Researcher: The target is an N-acetyltransferase from Micromonospora.

Target sequence: MNNSLPVERARWCDIADIAELVADSLARDPIGAWLVPDERCRRDVLTTVARIWTEHALLFGEAYLLNDRSAAAVWFHRNGPIPPPTGYGERLAVACGDHLDRFIQLNDVLGTHRPAGPHNHLAFFAVTPSPRPISRAATLLASSNAWMDRGLLPAYTEATTTADRDLYVRHGYVSHEPFTLPDGTTAYPMWRNPGRRRPRYRSASSDTTPACQ

Starting minibinder: EIVEYALEQIEKFNKMGGDYAYYFQAQVTVRALEEIADEKEAKEFLKKVKKIMGGKFEKDYFLAKARLVYRFPIFDLDEEEIEKELKKLEKLLD

This is the structural model for those sequences.
């Protein structure tokens, strides 16, 4: 097991870095080009989306970041309905016009395939492409899974590549019947049961709470 | 800023009404307070929450919902620690 990089619980001051990581990851993904076809504004719109959802996750979930800020995970605690972020459409319109319909369409498709019962949802998982992205992804995933297991809810995510699916399988996720995203990408629903006892993994994360501006 | 975002959510929930909306107002309040280190800022935030909720705000009911939020494993609190957090919140609410 690789535990050389500390994983930290994200605070409000970390949102901008997380949003950039997530946007960069989505921009390298075919779904990012489908969501925002205009390359000139793609990263700005994706950063706005990622920021909105990361802000929301700090109220209705959790976010985690490697200490060197090279990877981030954004989770939602779906132990009941989560309302949509306030001002989502307005904030997107300010950033780049009318891209909202495509984001709604994607969210509807993803929502159709989510588990019906309570679960922790890994909504965004972003790792810089070098150095050694697999090792960093594994460290972040293991640590954040250990935190989610404390809540005794199953974990859920969608893998959009077979490499990501294989990573999740190595971390105890089971692949379910795949489905097609609006851009044609095959998505694999991935589901993980929590440990039935106490967590076997101990995170180095800190609960220190200085407020950020 | 987290205060502005939290207050927007609390206002939305106030318009929605109902027991879920009230629980979410307590959740958003507790989660936003986690990010506010200064006691004066925390009191100012809570005054704005009460103003938004208006006549729907009832201190004992609000604290009952906040108790459910503090039971989230992320807070890593036992029942004695939860009572301490609720007393701190009660004092901030007046």

Modeller: All the structures and binding changes here are computed predictions, not experimental observations.

Researcher: Give me a call on the first trial, R31V with I36F in the binder: keep, cut, or indifferent?

Modeller: Cut; predicted binding worsens. On helix 2, R31 hydrogen-bonds to the target backbone at L58, L59 and G61 and forms a salt bridge with E62. Valine retains only the packing against target L59, and the binder shifts. Loop position 36 makes no steady contact either way. The lost polar contacts may matter, but the two changes cannot be separated.

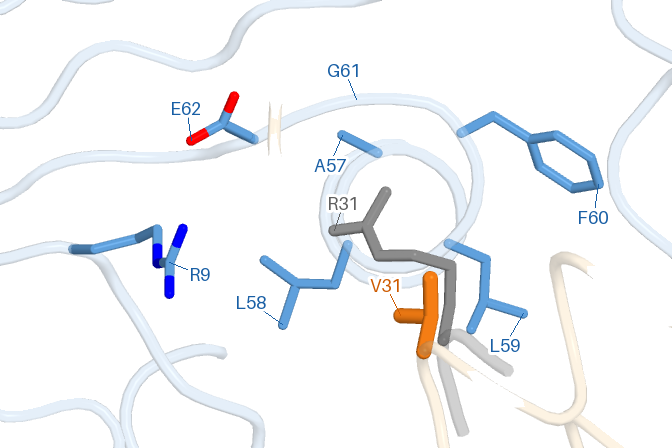
R31V, with the old side chain gray, the new one orange, and target residues including L58, L59, G61 and E62 blue. In every panel, a dashed line is a polar contact in that particular model; a bond that most other predictions lack is treated as absent in the text.

Researcher: Is P73D with I74E predicted to impair binding?

Modeller: Yes, modelled binding is impaired. In this binder loop, P73 rests against target R150 and G151, and I74 against R9 and E62. Aspartate gives up the proline's packing and lies near target E62, while the new glutamate touches E62 and H77. Two added negative charges beside an acidic residue probably bring repulsion.

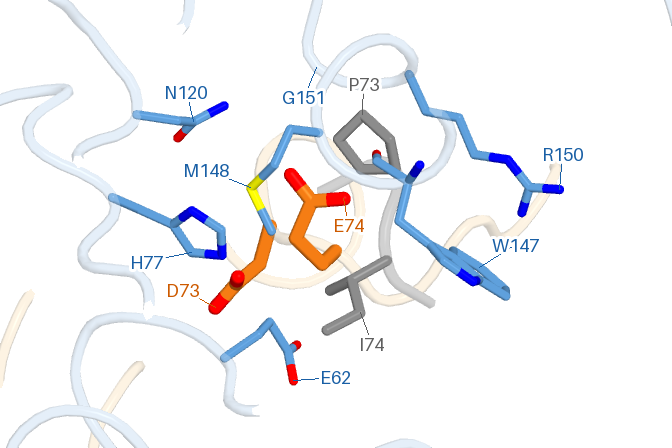
P73D and I74E with target E62, H77, R150 and G151.

Researcher: Would I2F with Y5Q be expected to mature affinity?

Modeller: No, predicted affinity stays about flat. On helix 1, Y5 lies against target W12, E55, H56 and L59 and hydrogen-bonds to H56. Glutamine instead bonds to target E55 and touches T86. Phenylalanine at position 2 keeps the contact with target W12 and adds L58 and L59, so gains may offset losses.

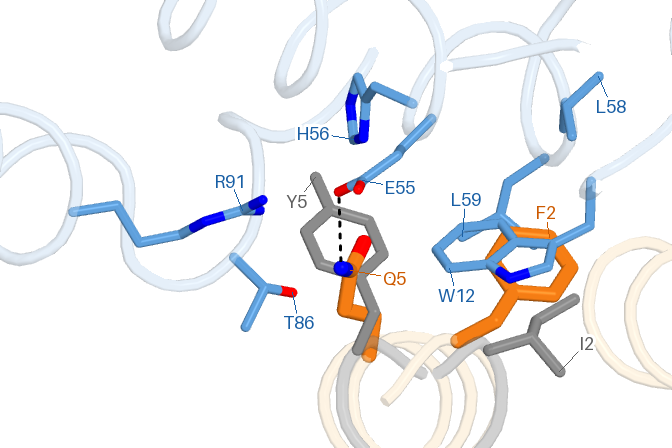
I2F and Y5Q with target W12, E55, H56, L58, L59 and T86.

Researcher: Is predicted binding diminished in the variant with Q27S and D76Q?

Modeller: Yes, diminished in the prediction. Q27, on helix 2, hydrogen-bonds to the target's L59 backbone and leans on F60; serine seems too short to hold either contact. In the loop, neutralizing D76 trades a salt bridge with target R150 for packing against W147. Either change could be responsible.

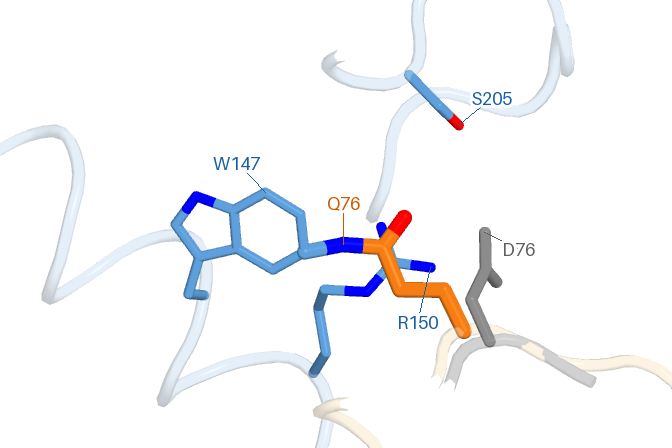
D76Q with target W147 and R150.

Researcher: Tell me if E1Y compromises modelled binding.

Modeller: No, predicted binding is essentially intact. The binder's first residue only grazes target W12, whether glutamate or tyrosine, which probably explains the indifference. Binder I2 picks up a contact with target L59, without evident benefit. The starting design remains the template, the best so far on which each trial builds.

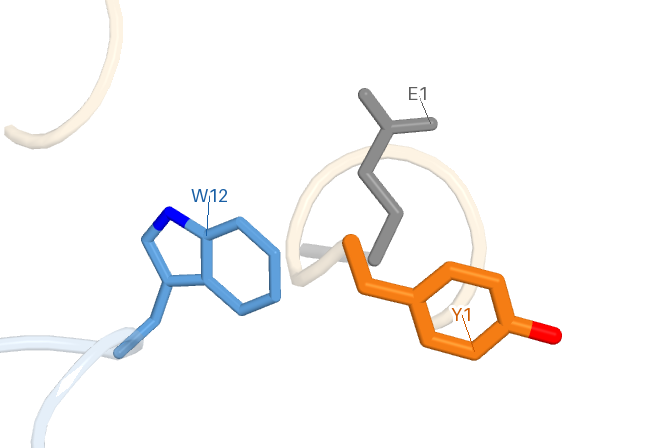
E1Y with target W12.

Researcher: Quick sanity check on I2R: gain, loss, or wash?

Modeller: A predicted wash. Arginine's long aliphatic stem can stand in for isoleucine, and this helix 1 position still lies against target W12. It adds a hydrogen bond to the target's L58 backbone, but binder E35 loses its salt bridge with target R11. Those effects may cancel.

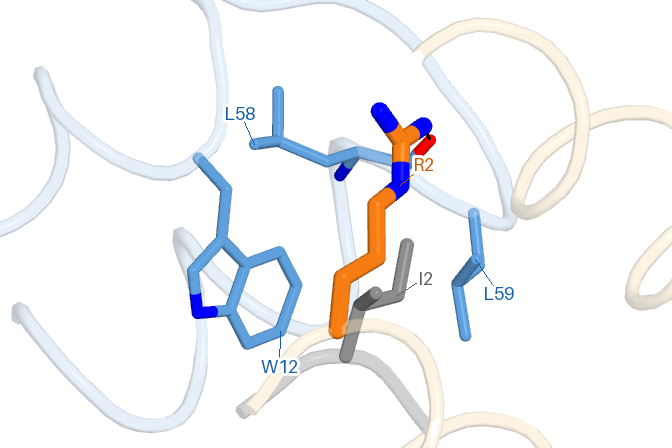
I2R with target W12, L58 and L59.

Researcher: Give me a call on E1I with Q9K: keep, cut, or indifferent?

Modeller: Cut; computed binding worsens. Position 1 loses its faint touch on target W12. On helix 1, Q9 hydrogen-bonds to target T86, whereas lysine rests against T86 and bonds to the P84 backbone. Since position 1 tolerates tyrosine, I suspect Q9K, though it is not tested alone.

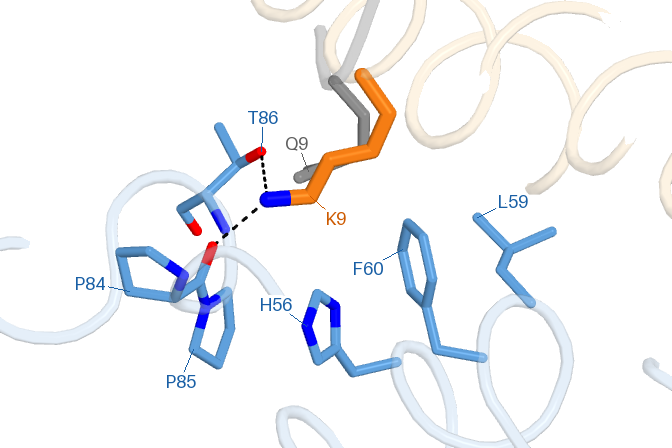
Q9K with target P84, P85 and T86.

Researcher: Does Y5W impair predicted binding?

Modeller: Yes, modelled binding is severely impaired. Tryptophan keeps target W12 and L59 and reaches P85, but loses E55 and H56, including the hydrogen bond. Binder R31 also loses its salt bridge with target E62. Glutamine is tolerated here alongside I2F without bonding to H56, so a poor fit of the larger ring may matter more than that bond alone.

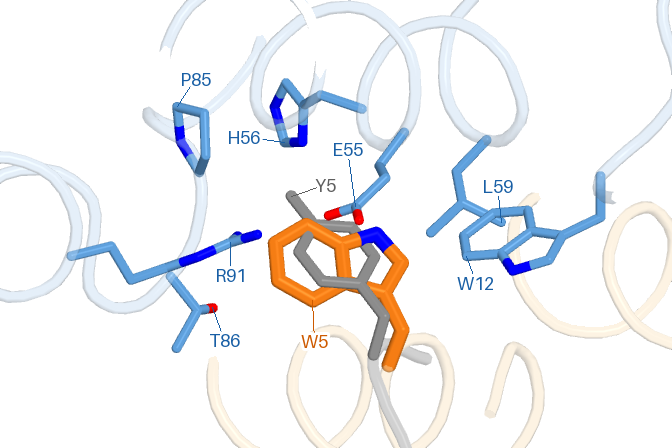
Y5W with target W12, E55, H56, L59 and P85.

Researcher: Would V28M be expected to mature affinity?

Modeller: No, it erodes predicted affinity. Both side chains reach from helix 2 to target L59 and F60, but other contacts disappear: binder F13 with target F60, binder R31's salt bridge with target E62, and binder E35's bond to the target's W12 backbone. The longer methionine may crowd a spot that suits compact valine.

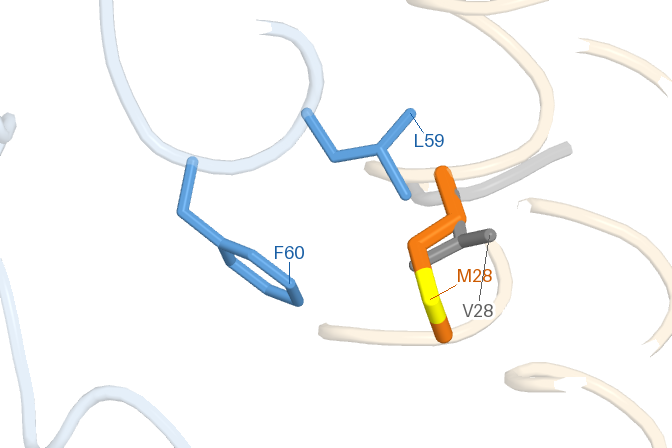
V28M with target L59 and F60.

Researcher: Is computed binding diminished in the variant with E8D and R31I?

Modeller: Yes, it is predicted to fall. On helix 1, aspartate still touches target T86, as E8 does. Isoleucine at 31 keeps target L59 but cannot supply arginine's backbone hydrogen bonds or salt bridge. That could be costly in this template, although E8D may contribute.

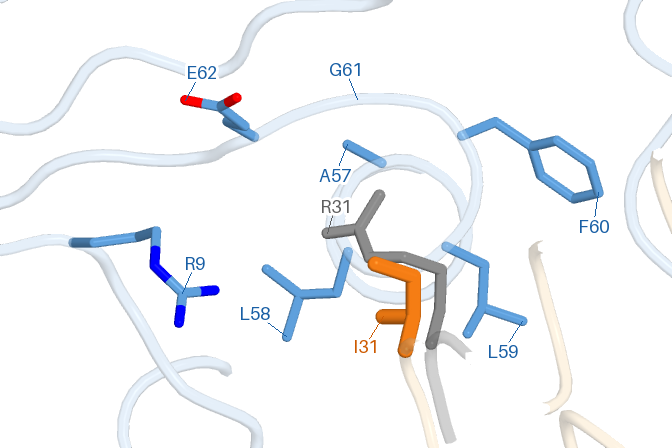
R31I with target R9, L58, L59, G61 and E62.

Researcher: Tell me if I74L compromises predicted binding.

Modeller: No, modelled binding is about the same. This loop residue stays against target E62 and exchanges R9 for W147. A hydrophobic side chain of the same size appears to serve equally well. The template is still the starting design.

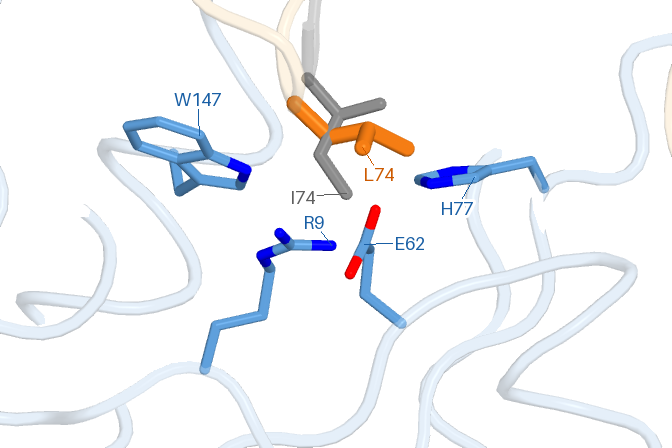
I74L with target R9, E62 and W147.

Researcher: Quick sanity check on F13L: gain, loss, or wash?

Modeller: A predicted gain. On helix 1, F13 contacts target F60 and P83, while leucine keeps only P83. However, binder K12 now meets target P84, and binder F24 meets target I82. The smaller side chain may let the binder settle against this proline-rich target loop. F13L is carried into the template.

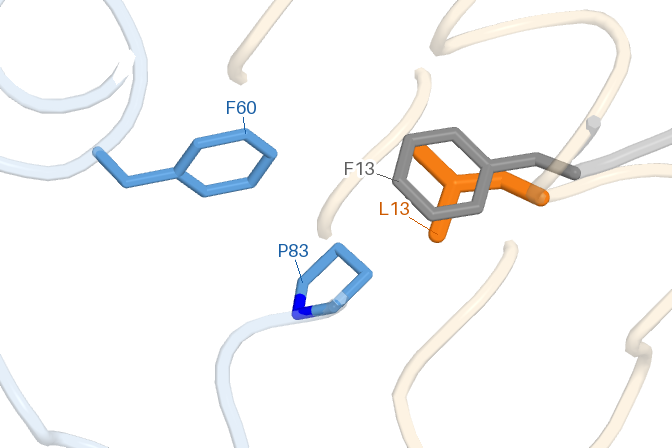
F13L with target F60 and P83.

Researcher: Give me a call on Q27M: keep, cut, or indifferent?

Modeller: Cut; predicted binding worsens. Glutamine's amide hydrogen-bonds to the target's L59 backbone, whereas methionine only brushes L59 and F60. Together with the serine variant, this suggests that the position needs both reach and a polar tip.

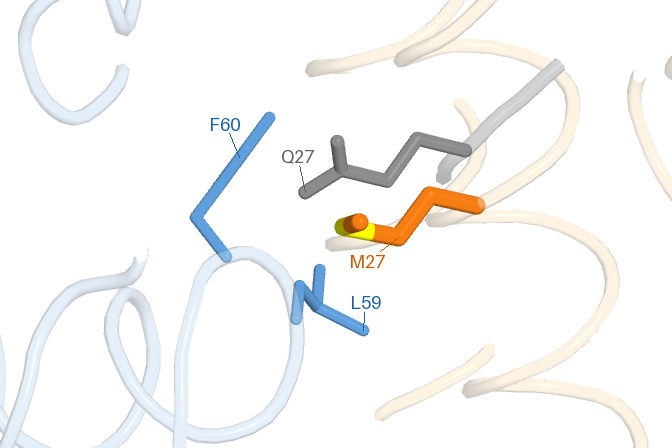
Q27M with target L59 and F60.

Researcher: Is F24L with R31I predicted to impair binding?

Modeller: No, it greatly improves predicted binding. On helix 2, F24 touches target F60, P81, I82 and P83, while leucine keeps just F60. Isoleucine at 31 retains target L59 and gives up backbone bonds to L58 and G61. Binder Y5, L13 and M16 gain packing against target T86, F60 and P81, respectively, although binder K12 no longer packs against target P84.

Researcher: How does that square with the earlier R31I trial?

Modeller: Both the template and the accompanying change differ. Here R31 already lacks its salt bridge with target E62, so replacing it may cost less, and a smaller residue at 24 may let helix 1 fit better. Neither change can take the credit alone. Both join F13L in the template.

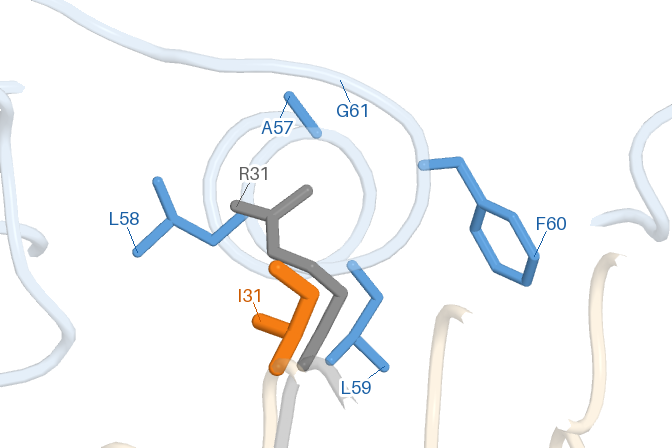
R31I with target L58, L59, F60 and G61.

Researcher: Would I2R with Y5H be expected to mature affinity?

Modeller: No, it sharply erodes predicted affinity. Position 2 stays against target W12. Histidine at 5 touches W12 too, but loses tyrosine's bond to target H56 and its packing against L59 and T86. The binder shifts, and new salt bridges from its D76 and E81 to target R200 apparently cannot compensate. I2R alone is neutral on the earlier template, which points toward Y5H without proving it.

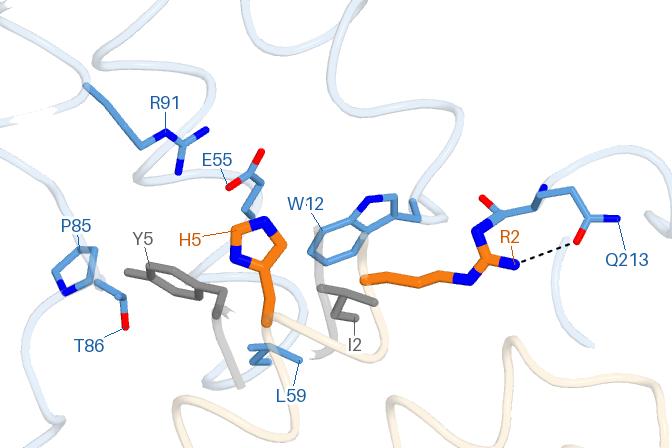
I2R and Y5H with target W12, E55, L59 and T86.

Researcher: Is modelled binding diminished in the Y20L variant?

Modeller: Yes, diminished in the prediction. On helix 2, Y20 spans target N79, G80 and P81, while leucine reaches only P81. Binder Y5, K12 and L13 also lose packing against target T86, P83 and F60, respectively. The broad ring probably helps seat the binder along this loop, and tyrosine stays.

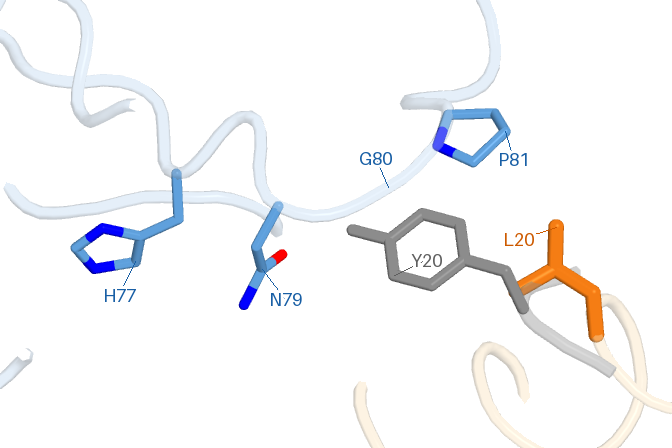
Y20L with target N79, G80 and P81.

Researcher: Which design ranks best overall?

Modeller: The one carrying F13L, F24L and R31I. It is predicted to bind far better than the start, with a confidently modelled interface.

Final sequence: EIVEYALEQIEKLNKMGGDYAYYLQAQVTVIALEEIADEKEAKEFLKKVKKIMGGKFEKDYFLAKARLVYRFPIFDLDEEEIEKELKKLEKLLD

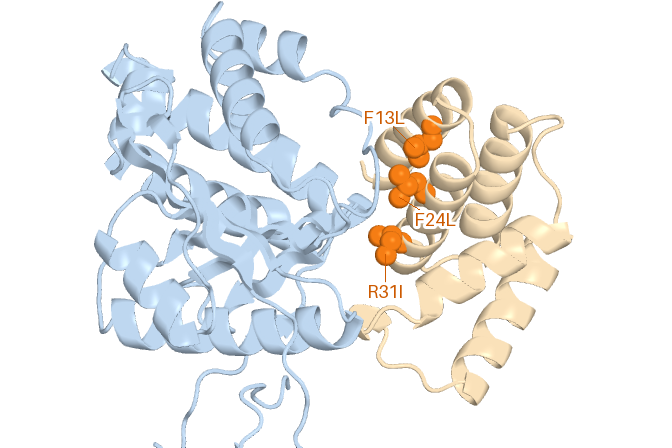
The final complex, with the target pale blue, the binder pale orange, and the side chains changed by F13L, F24L and R31I as orange spheres.

Researcher: What does this target want from a binder?

Modeller: The predictions favor modestly sized aliphatic side chains over target L59 and F60: leucine at binder position 13, valine at 28, and leucine at 24 paired with isoleucine at 31. They favor tyrosine at 5, bonding to target H56, and at 20, covering target N79 to P81. Glutamine suits 27, where it bonds to the target backbone, and probably 9, beside target T86. The best design also keeps binder E34, E35 and D76 paired with target R9, R11 and R150, though no trial isolates those salt bridges.

Binder positions 1, 2 and 74 allow some variation. The predictions disfavor tryptophan and probably histidine at 5, leucine at 20, methionine at 27 or 28, and a pair of acidic residues at 73 and 74 beside target E62.